# Side-chain swaps in an antibody Fv against a Mucilaginibacter Ig-like protein

A tryptophan on a β-strand, flanked by threonines, lysines and an acidic loop, marked the site on Ig-like protein group 2 from Mucilaginibacter yixingensis. All structures and outcomes here came from computation, with no affinity measured.

Target sequence, possibly a single domain: MKVKRIYGILFLILMIGAFSCQKADLQSVLQSISFNDQTLNLKVGDTQTLKPVFTPDSFSTLPVVWSTGDESVVTVSQTGIIYATSPGTTWVSVKDKNSATKGKLVIVVTN

Starting Fv: VH: QVQLQESGPGLVKPSETLSLTCSISGVSIDDGGRSWIRQSPGKGLEWIGYIINQEYIDYNPSLKSRLTISVDTSKNQFSLKITSVTAADTAVYYCASQEDGTNNAFVYWGQGTPVTVSS VL: EIVLTQSPATLSVSPGGRASLSCRASQSVGGSLSWYQQKPGQAPRLVIYGASRRATDISPRFSGSRSGTDFNLTISRMQSGDFAVYFCQQTSLFPYTFGQGTKLEIK

The two are predicted to dock like this:
Amino acid sequence: MKVKRIYGILFLILMIGAFSCQKADLQSVLQSISFNDQTLNLKVGDTQTLKPVFTPDSFSTLPVVWSTGDESVVTVSQTGIIYATSPGTTWVSVKDKNSATKGKLVIVVTN
Amino acid sequence: QVQLQESGPGLVKPSETLSLTCSISGVSIDDGGRSWIRQSPGKGLEWIGYIINQEYIDYNPSLKSRLTISVDTSKNQFSLKITSVTAADTAVYYCASQEDGTNNAFVYWGQGTPVTVSS
Amino acid sequence: EIVLTQSPATLSVSPGGRASLSCRASQSVGGSLSWYQQKPGQAPRLVIYGASRRATDISPRFSGSRSGTDFNLTISRMQSGDFAVYFCQQTSLFPYTFGQGTKLEIK
């Protein structure tokens, strides 16, 4: 009777330990970068600081790389500040520096 | 290596629907922008429309009422439908991709697929 | 829509020579103009984007320039692989448009 209860406790501890490790691994991995809006409408000369959403949000201070589909329409700084330079439609991307995880926001610039 | 490949019927009857698919490898369909372009004998290159993500779609106004562009992310594919086709829709159809930092230029192209609209 | 007018329609150049192709936009496109090379039976290939930036693996013999709404593609020391049709394209305003092409042929 004591031996069966000891094995039951060890099995429970192993199952709890495995579940905790699996949960911690999911929390320690960047899952997505996104924006609350899908499209941002700007006028030429507008500037704005973009605020991407990281999942989980513990990654919000990760080093990222910002890029634009067309810098002659909209430029982006490495801190996420955009400037609308001329009319057109393009996007701004934010990518985790060390993975393929990337978020994108469509930018429409009008006069 | 990013690669695009068009597929679909090469012959379509007038008034029917032209339906094409572009398969993408080497990059996620959600990266950059994706376009359809056609090239007809004597008319040159014509942009049909594009999709950015699954969300933003824009069509050439001259074709807009007959066009549908859609995405299947699970297959990494995007598709073109043109309804009520006529002989004017006979062309070689290309899919192409636009990448970050290239001024919306079409960086990668499929090989092209000829489509003839004929009785 | 923005009309791109290419000239000349055909340009004959000897191997080793220099070619200059013109594209004029009907209104401002900023720097959102690209050039494509197309050989018979092939898809277009990006050569220049952003008016003056070479695409990946494009020889420095190719250069692009802009003066207002006038754009030029220049190819120095012409090689056999450079004889093709060249198209300009604007991606500034919807709908995107292409020029009608310049055929670059051996003299």

Numbering is sequential along each chain. Binder residues carry VH or VL, and unprefixed residues belong to the target.

Initially, VH CDR-H3 reached the tryptophan, W91, and ran along T68 to D70. VH CDR-H1 and CDR-H2 met K104 and its surroundings, while VL touched D70 to S72 and P87. Each candidate was compared with the baseline, the best design up to that point.

## VH D31P and VH D100S

VH D31 grazed K102 and K104. VH D100 hydrogen-bonded to S67, W91 and S93 and formed a salt bridge with K102. Swapping both made the modelled interaction far weaker, with no reliable pose. Removing two acids near lysines may have been costly, though proline could also have distorted CDR-H1.

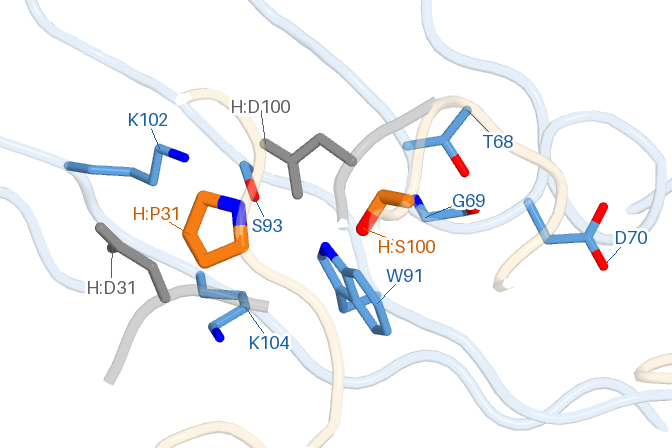
VH D31P and VH D100S are overlaid on the earlier pose near W91, K102 and K104, with old side chains gray, new ones orange and target residues blue. Each close-up shows one of several predicted models, with close polar atoms joined by dashes; only those that persist from model to model count as bonds in the text.

## VH Y56W

VH Y56 rested against T89, V106 and V108. With tryptophan there, the modelled interaction weakened. The complex could not be placed confidently; perhaps the larger ring fitted this patch poorly.

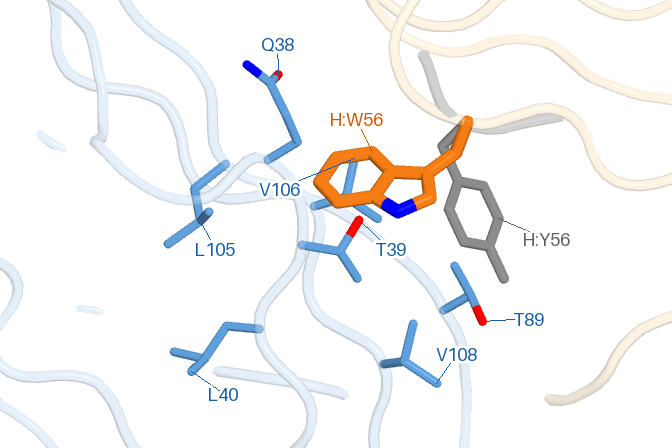
VH Y56W is overlaid on the earlier pose near T89, V106 and V108.

## VH N104H

VH N104 touched D70 and hydrogen-bonded to T90 and the backbones of G69 and T89. Histidine strengthened the modelled interaction and entered the baseline. It kept the T90 bond and lay against G69, T90 and W91. That packing may have outweighed the lost bonds, which also included VH G32 to K104 and VH D100 to S67.

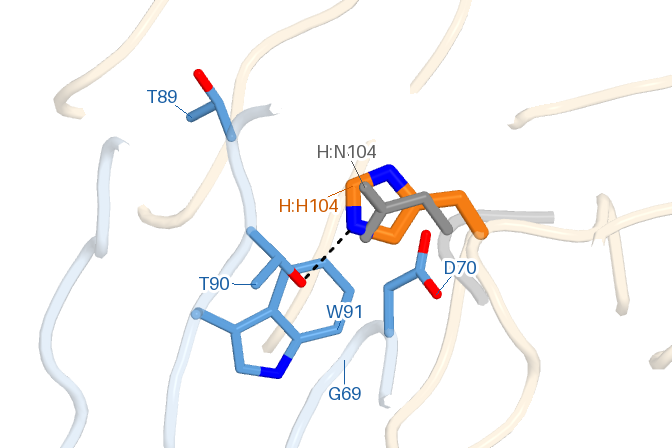
VH N104H is shown with G69, T90 and W91.

## VH D100E

VH D100 still bonded to W91 and S93 and paired with K102. Lengthening it by one methylene left the modelled interaction much weaker and the pose uncertain. Since the charge was unchanged, the carboxylate's exact position probably mattered.

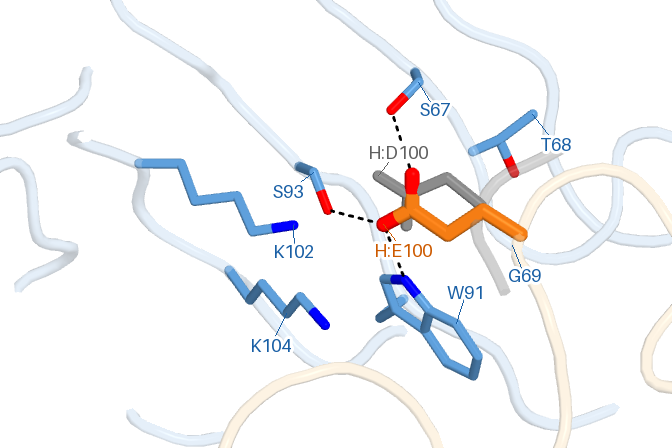
VH D100E is shown with S67, W91, S93 and K102.

## VH E99W and VH H104E

VH E99 brushed G69 and W91, while VH H104 packed there and bonded to T90. The modelled interaction weakened sharply, and no dependable pose emerged. Either added bulk or a new acid near D70 could have been responsible.

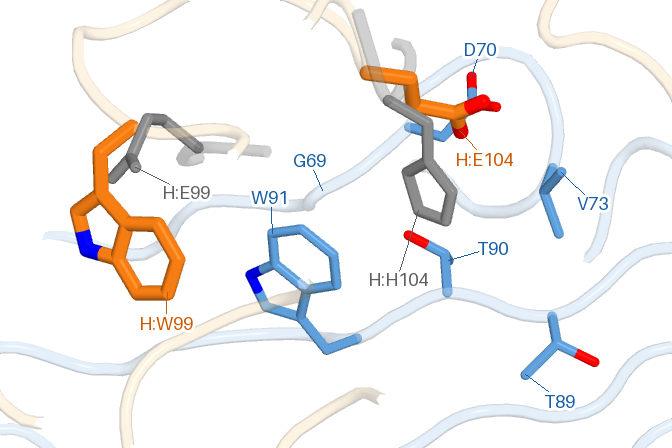
VH H104E and VH E99W are overlaid on the earlier pose near D70, T90 and W91.

## VH G101A and VL S32N

VH G101 shared a backbone hydrogen bond with T68, and VL S32 bonded to S72. This candidate's modelled interaction was far weaker. The Fv adopted a different pose, in which neither new residue held a consistent contact. Which swap displaced it was unclear.

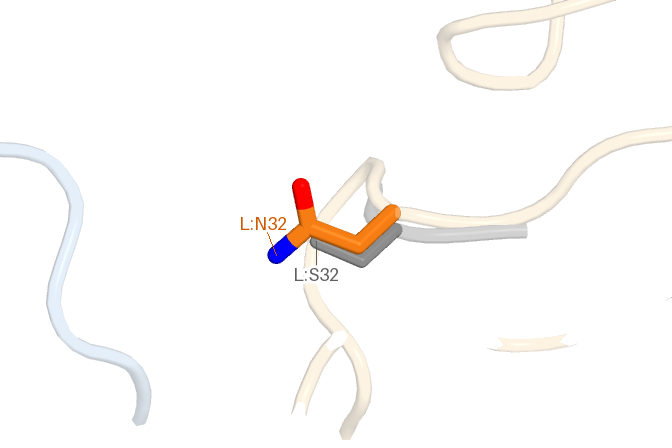
VL S32N is shown with the old binder overlaid on the new pose and no target residue close enough to draw.

## VH Y50W and VL G30S

VH Y50 only skimmed T89, and VL G30 had no persistent contact. Together the swaps gave a stronger modelled interaction, and both were carried forward. VH W50 packed against W91, while VL S30 grazed S72. VH G32 and VH I52 gained backbone bonds to K104, although VH N53 lost its contact there. Aromatic packing was a plausible contributor, but neither swap was isolated.

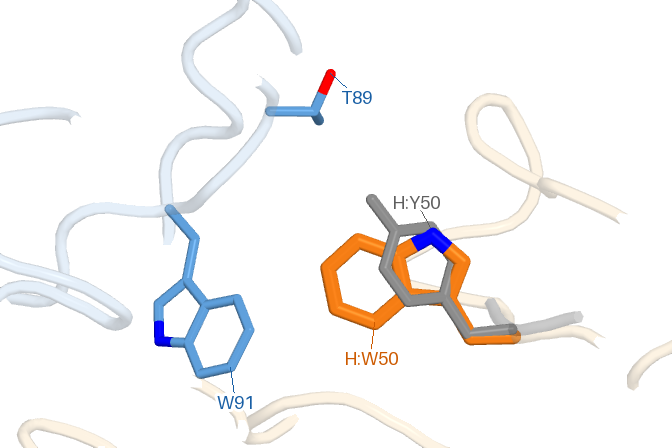
VH Y50W is shown with T89 and W91.

## VH D30N and VH D100K

VH D30 bonded through its backbone to K104, and VH D100 engaged S67, W91, S93 and K102. The result was a much weaker modelled interaction without a trustworthy pose. A positive charge facing K102 probably hurt, though a CDR-H1 acid was removed too.

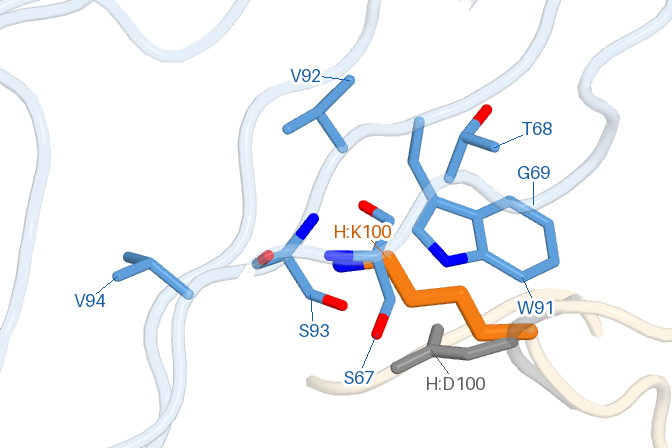
VH D100K is overlaid on the earlier pose near S67, W91 and S93.

## VH G101N, VH H104N and VL S92Q

VH G101 bonded to the T68 backbone, VH H104 touched G69, D70, T90 and W91, and VL S92 made no regular contact. The modelled interaction grew stronger, and all three swaps joined the baseline.

VH N101 kept the T68 bond, so glycine was not required there. VH N104 recovered its original network, and VL Q92 bonded to the backbones of S72 and P87. VH Q98 also regained W91, and VL L93 regained P87. Glutamine's reach may have helped by bridging two target loops, but the gain belonged to the combination.

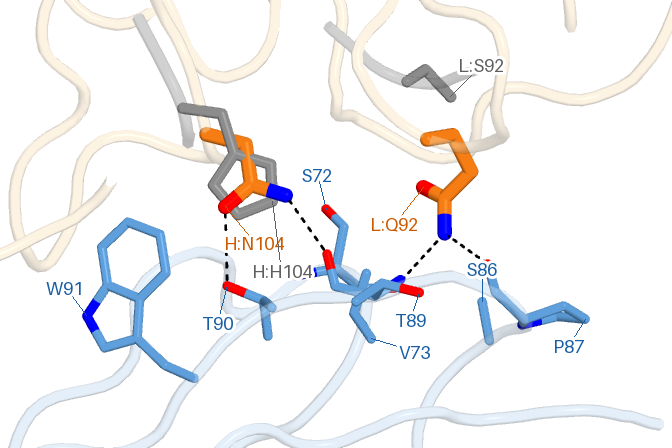
VH H104N and VL S92Q are shown with S72, P87, T89 and T90.

## VH N103Y and VL L93H

VH N103 hydrogen-bonded to D70 and the G69 backbone, while VL L93 leaned on P87. A weaker modelled interaction followed. VH Y103 kept the backbone bond and spread across D70 to S72, trading the D70 bond for one to E71. VL H93 scarcely reached P87. The wider coverage apparently failed to repay those losses.

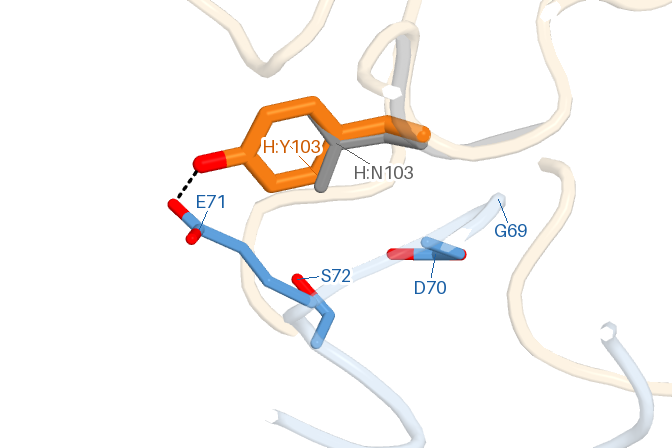
VH N103Y is shown with G69, D70, E71 and S72.

## VH W50M and VH E55K

VH W50 lay against T89 and W91, and VH E55 bonded to Q38. The modelled interaction was essentially unchanged, so the baseline stayed. VH M50 made no lasting contact, VH K55 only brushed Q38, and VH D31 lost a salt bridge with K102. The contacts did not explain why these losses cost so little.

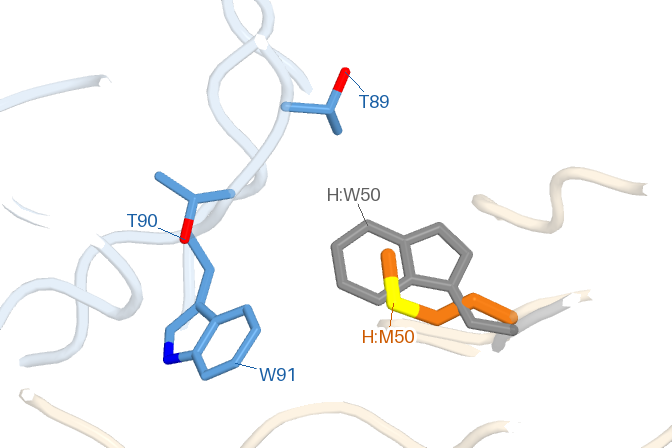
VH W50M is shown with T89, T90 and W91.

## VH D100Q and VL G30's replacement, VL S30H

VH D100 linked W91, S93 and K102, whereas VL S30 grazed S72 and S86. The modelled interaction became far weaker. VH Q100 still bonded to W91 and S93 but lacked the K102 salt bridge. VL H30 packed on S86, and contacts around K104 rearranged. Hydrogen bonds alone seemed a poor substitute for the short acid, although the VL swap could have contributed.

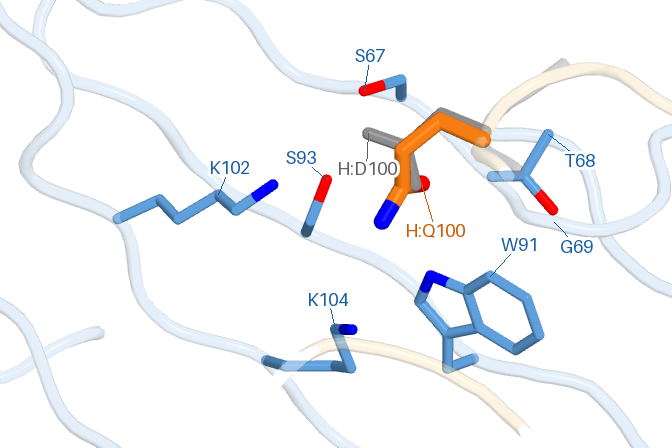
VH D100Q is shown with W91, S93 and K102.

## VH E99R

VH E99 made only glancing contact with G69 and W91. Reversing its charge weakened the modelled interaction. Arginine touched the same residues just as lightly. Elsewhere, packing of VH D31 on K102 and VH N103 on D70 disappeared while bonds to S67 and S86 appeared, leaving no clear cause.

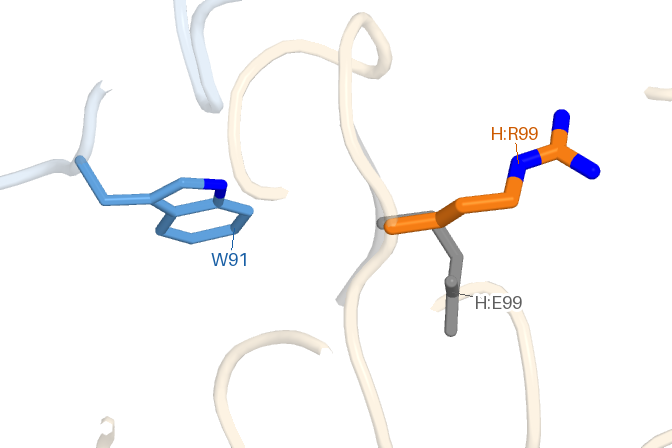
VH E99R is shown beside W91.

## VH N103L

VH N103 held D70 and the G69 backbone through hydrogen bonds. With leucine, the modelled interaction was much weaker. The G69 bond survived, but the side chain could only pack against D70 and E71, and new bonds elsewhere did not compensate. A nonpolar group probably suited this acidic loop badly; tyrosine had also forfeited the D70 bond.

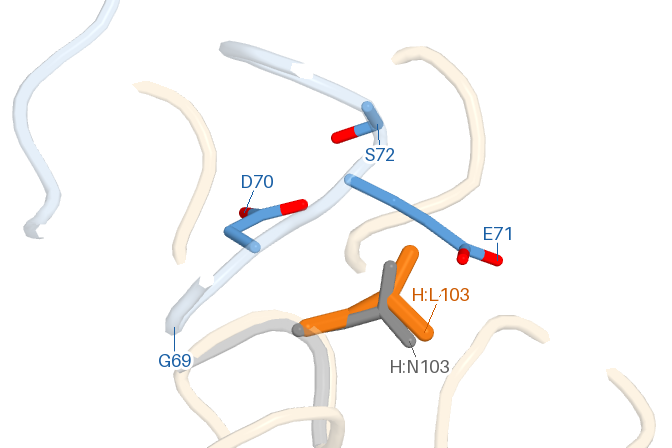
VH N103L is shown with G69, D70 and E71.

## VH W50Y and VL Q92S

VH W50 covered T89 and W91, and VL Q92 bridged the S72 and P87 backbones. Restoring both starting residues greatly weakened the modelled interaction. VH Y50 just skimmed T89, and VL S92 grazed P87 and G88 without either bond. Since an earlier candidate had tolerated losing VH W50, the shortened VL side chain was the likelier cause, though unproven.

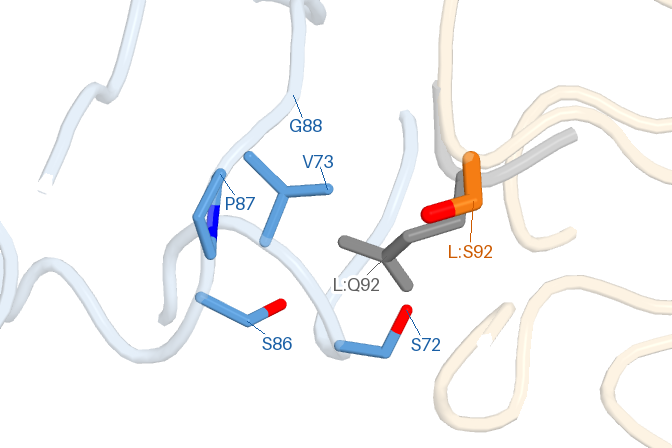
VL Q92S is shown with S72, P87 and G88.

## VH W50Y and VH N104M

VH W50 packed on T89 and W91, while VH N104 bonded to G69, T89 and T90. The modelled interaction came out weaker. VH Y50 again had little contact, and VH M104 lay against T90 and W91 without hydrogen bonds. Asparagine and histidine had both bonded to T90, suggesting that packing alone was insufficient, though the two swaps were not separated.

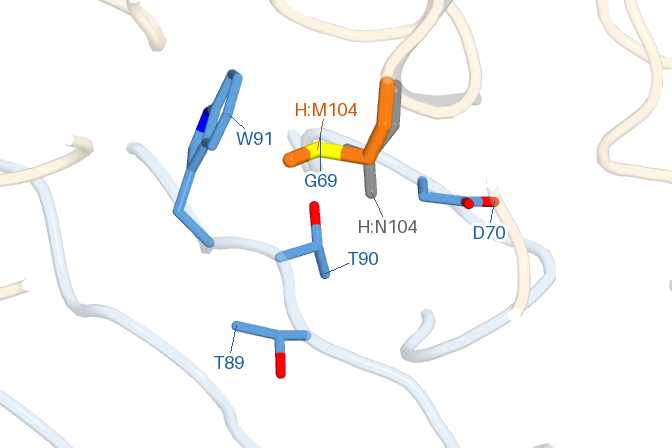
VH N104M is shown with G69, T89, T90 and W91.

## VH G33Y and VL Y96F

VH G33 lightly touched W91, as VL Y96 did T89. These swaps produced a far weaker modelled interaction and no credible pose. A ring in place of glycine may have crowded W91, but the lost VL hydroxyl could also have mattered.

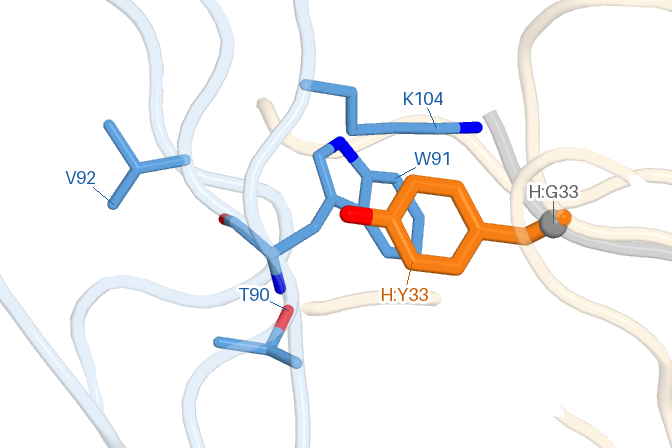
VH G33Y is overlaid on the earlier pose near T90, W91 and K104.

## VH E55D and VH E99R

VH E55 bonded to Q38, and VH E99 brushed G69 and W91. This pair made the modelled interaction stronger and was kept. Both new side chains touched the target only faintly. However, VH I29 now packed against K95 and A100 and bonded through its backbone to K102, while VH D30 lost its K104 bond and VH I52 left V106.

Arginine alone had weakened the same baseline's modelled interaction, so VH E55D made the difference in this pairing, perhaps by indirectly resettling CDR-H1. It was never tried alone.

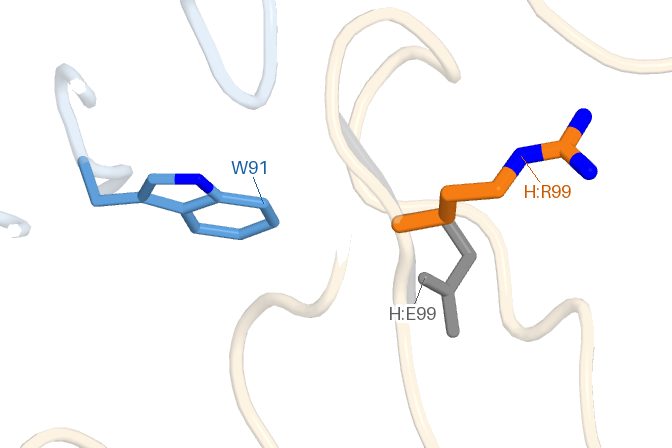
VH E99R is shown next to W91.

## The resulting design

This last candidate was the best overall, with a confidently predicted interface and a far stronger modelled interaction than the start. It carried VH Y50W, VH E55D, VH E99R, VH G101N, VL G30S and VL S92Q.

Final Fv: VH: QVQLQESGPGLVKPSETLSLTCSISGVSIDDGGRSWIRQSPGKGLEWIGWIINQDYIDYNPSLKSRLTISVDTSKNQFSLKITSVTAADTAVYYCASQRDNTNNAFVYWGQGTPVTVSS VL: EIVLTQSPATLSVSPGGRASLSCRASQSVSGSLSWYQQKPGQAPRLVIYGASRRATDISPRFSGSRSGTDFNLTISRMQSGDFAVYFCQQTQLFPYTFGQGTKLEIK

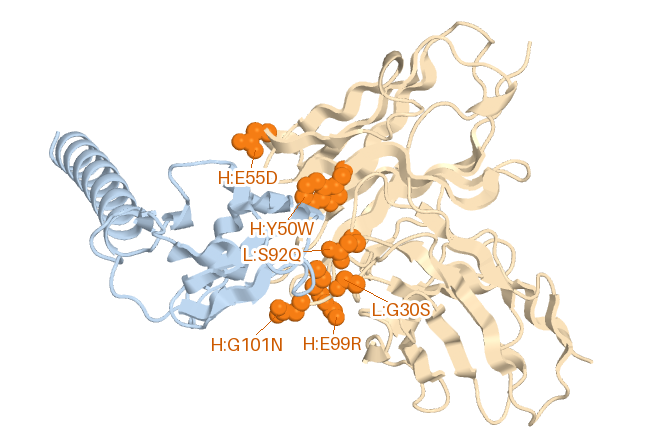
The final complex is shown with the target pale blue, the binder pale orange and side chains that differ from the start as orange spheres.

## What the target wants from a binder

The predictions favored a short acid at VH 100, bonding to W91 and S93 and pairing with K102. Every candidate that replaced this aspartate fared far worse, even with glutamate as the only swap. Nearby, VH D31 supplied salt bridges to K102 and K104.

Along T68 to D70, the models favored backbone pairing from VH CDR-H3, with asparagine at VH 103 bonding to D70. VH 104 suited a polar partner for T90: histidine won as a single swap, while asparagine returned in a better combination. Glutamine at VL 92 reached the S72 and P87 backbones, though its contribution was never isolated.

Around this polar core, the favored design placed VH W50 and VH I52 against W91, VH Y56 against V106 and VL L93 against P87. The tryptophan appeared replaceable in one pairing. The predictions argued against changing the length or charge of VH D100, putting leucine at VH 103, enlarging VH Y56 to tryptophan and, less certainly, adding bulk at VH G33. Lightly contacting positions such as VH 99 were best judged together with their accompanying swaps.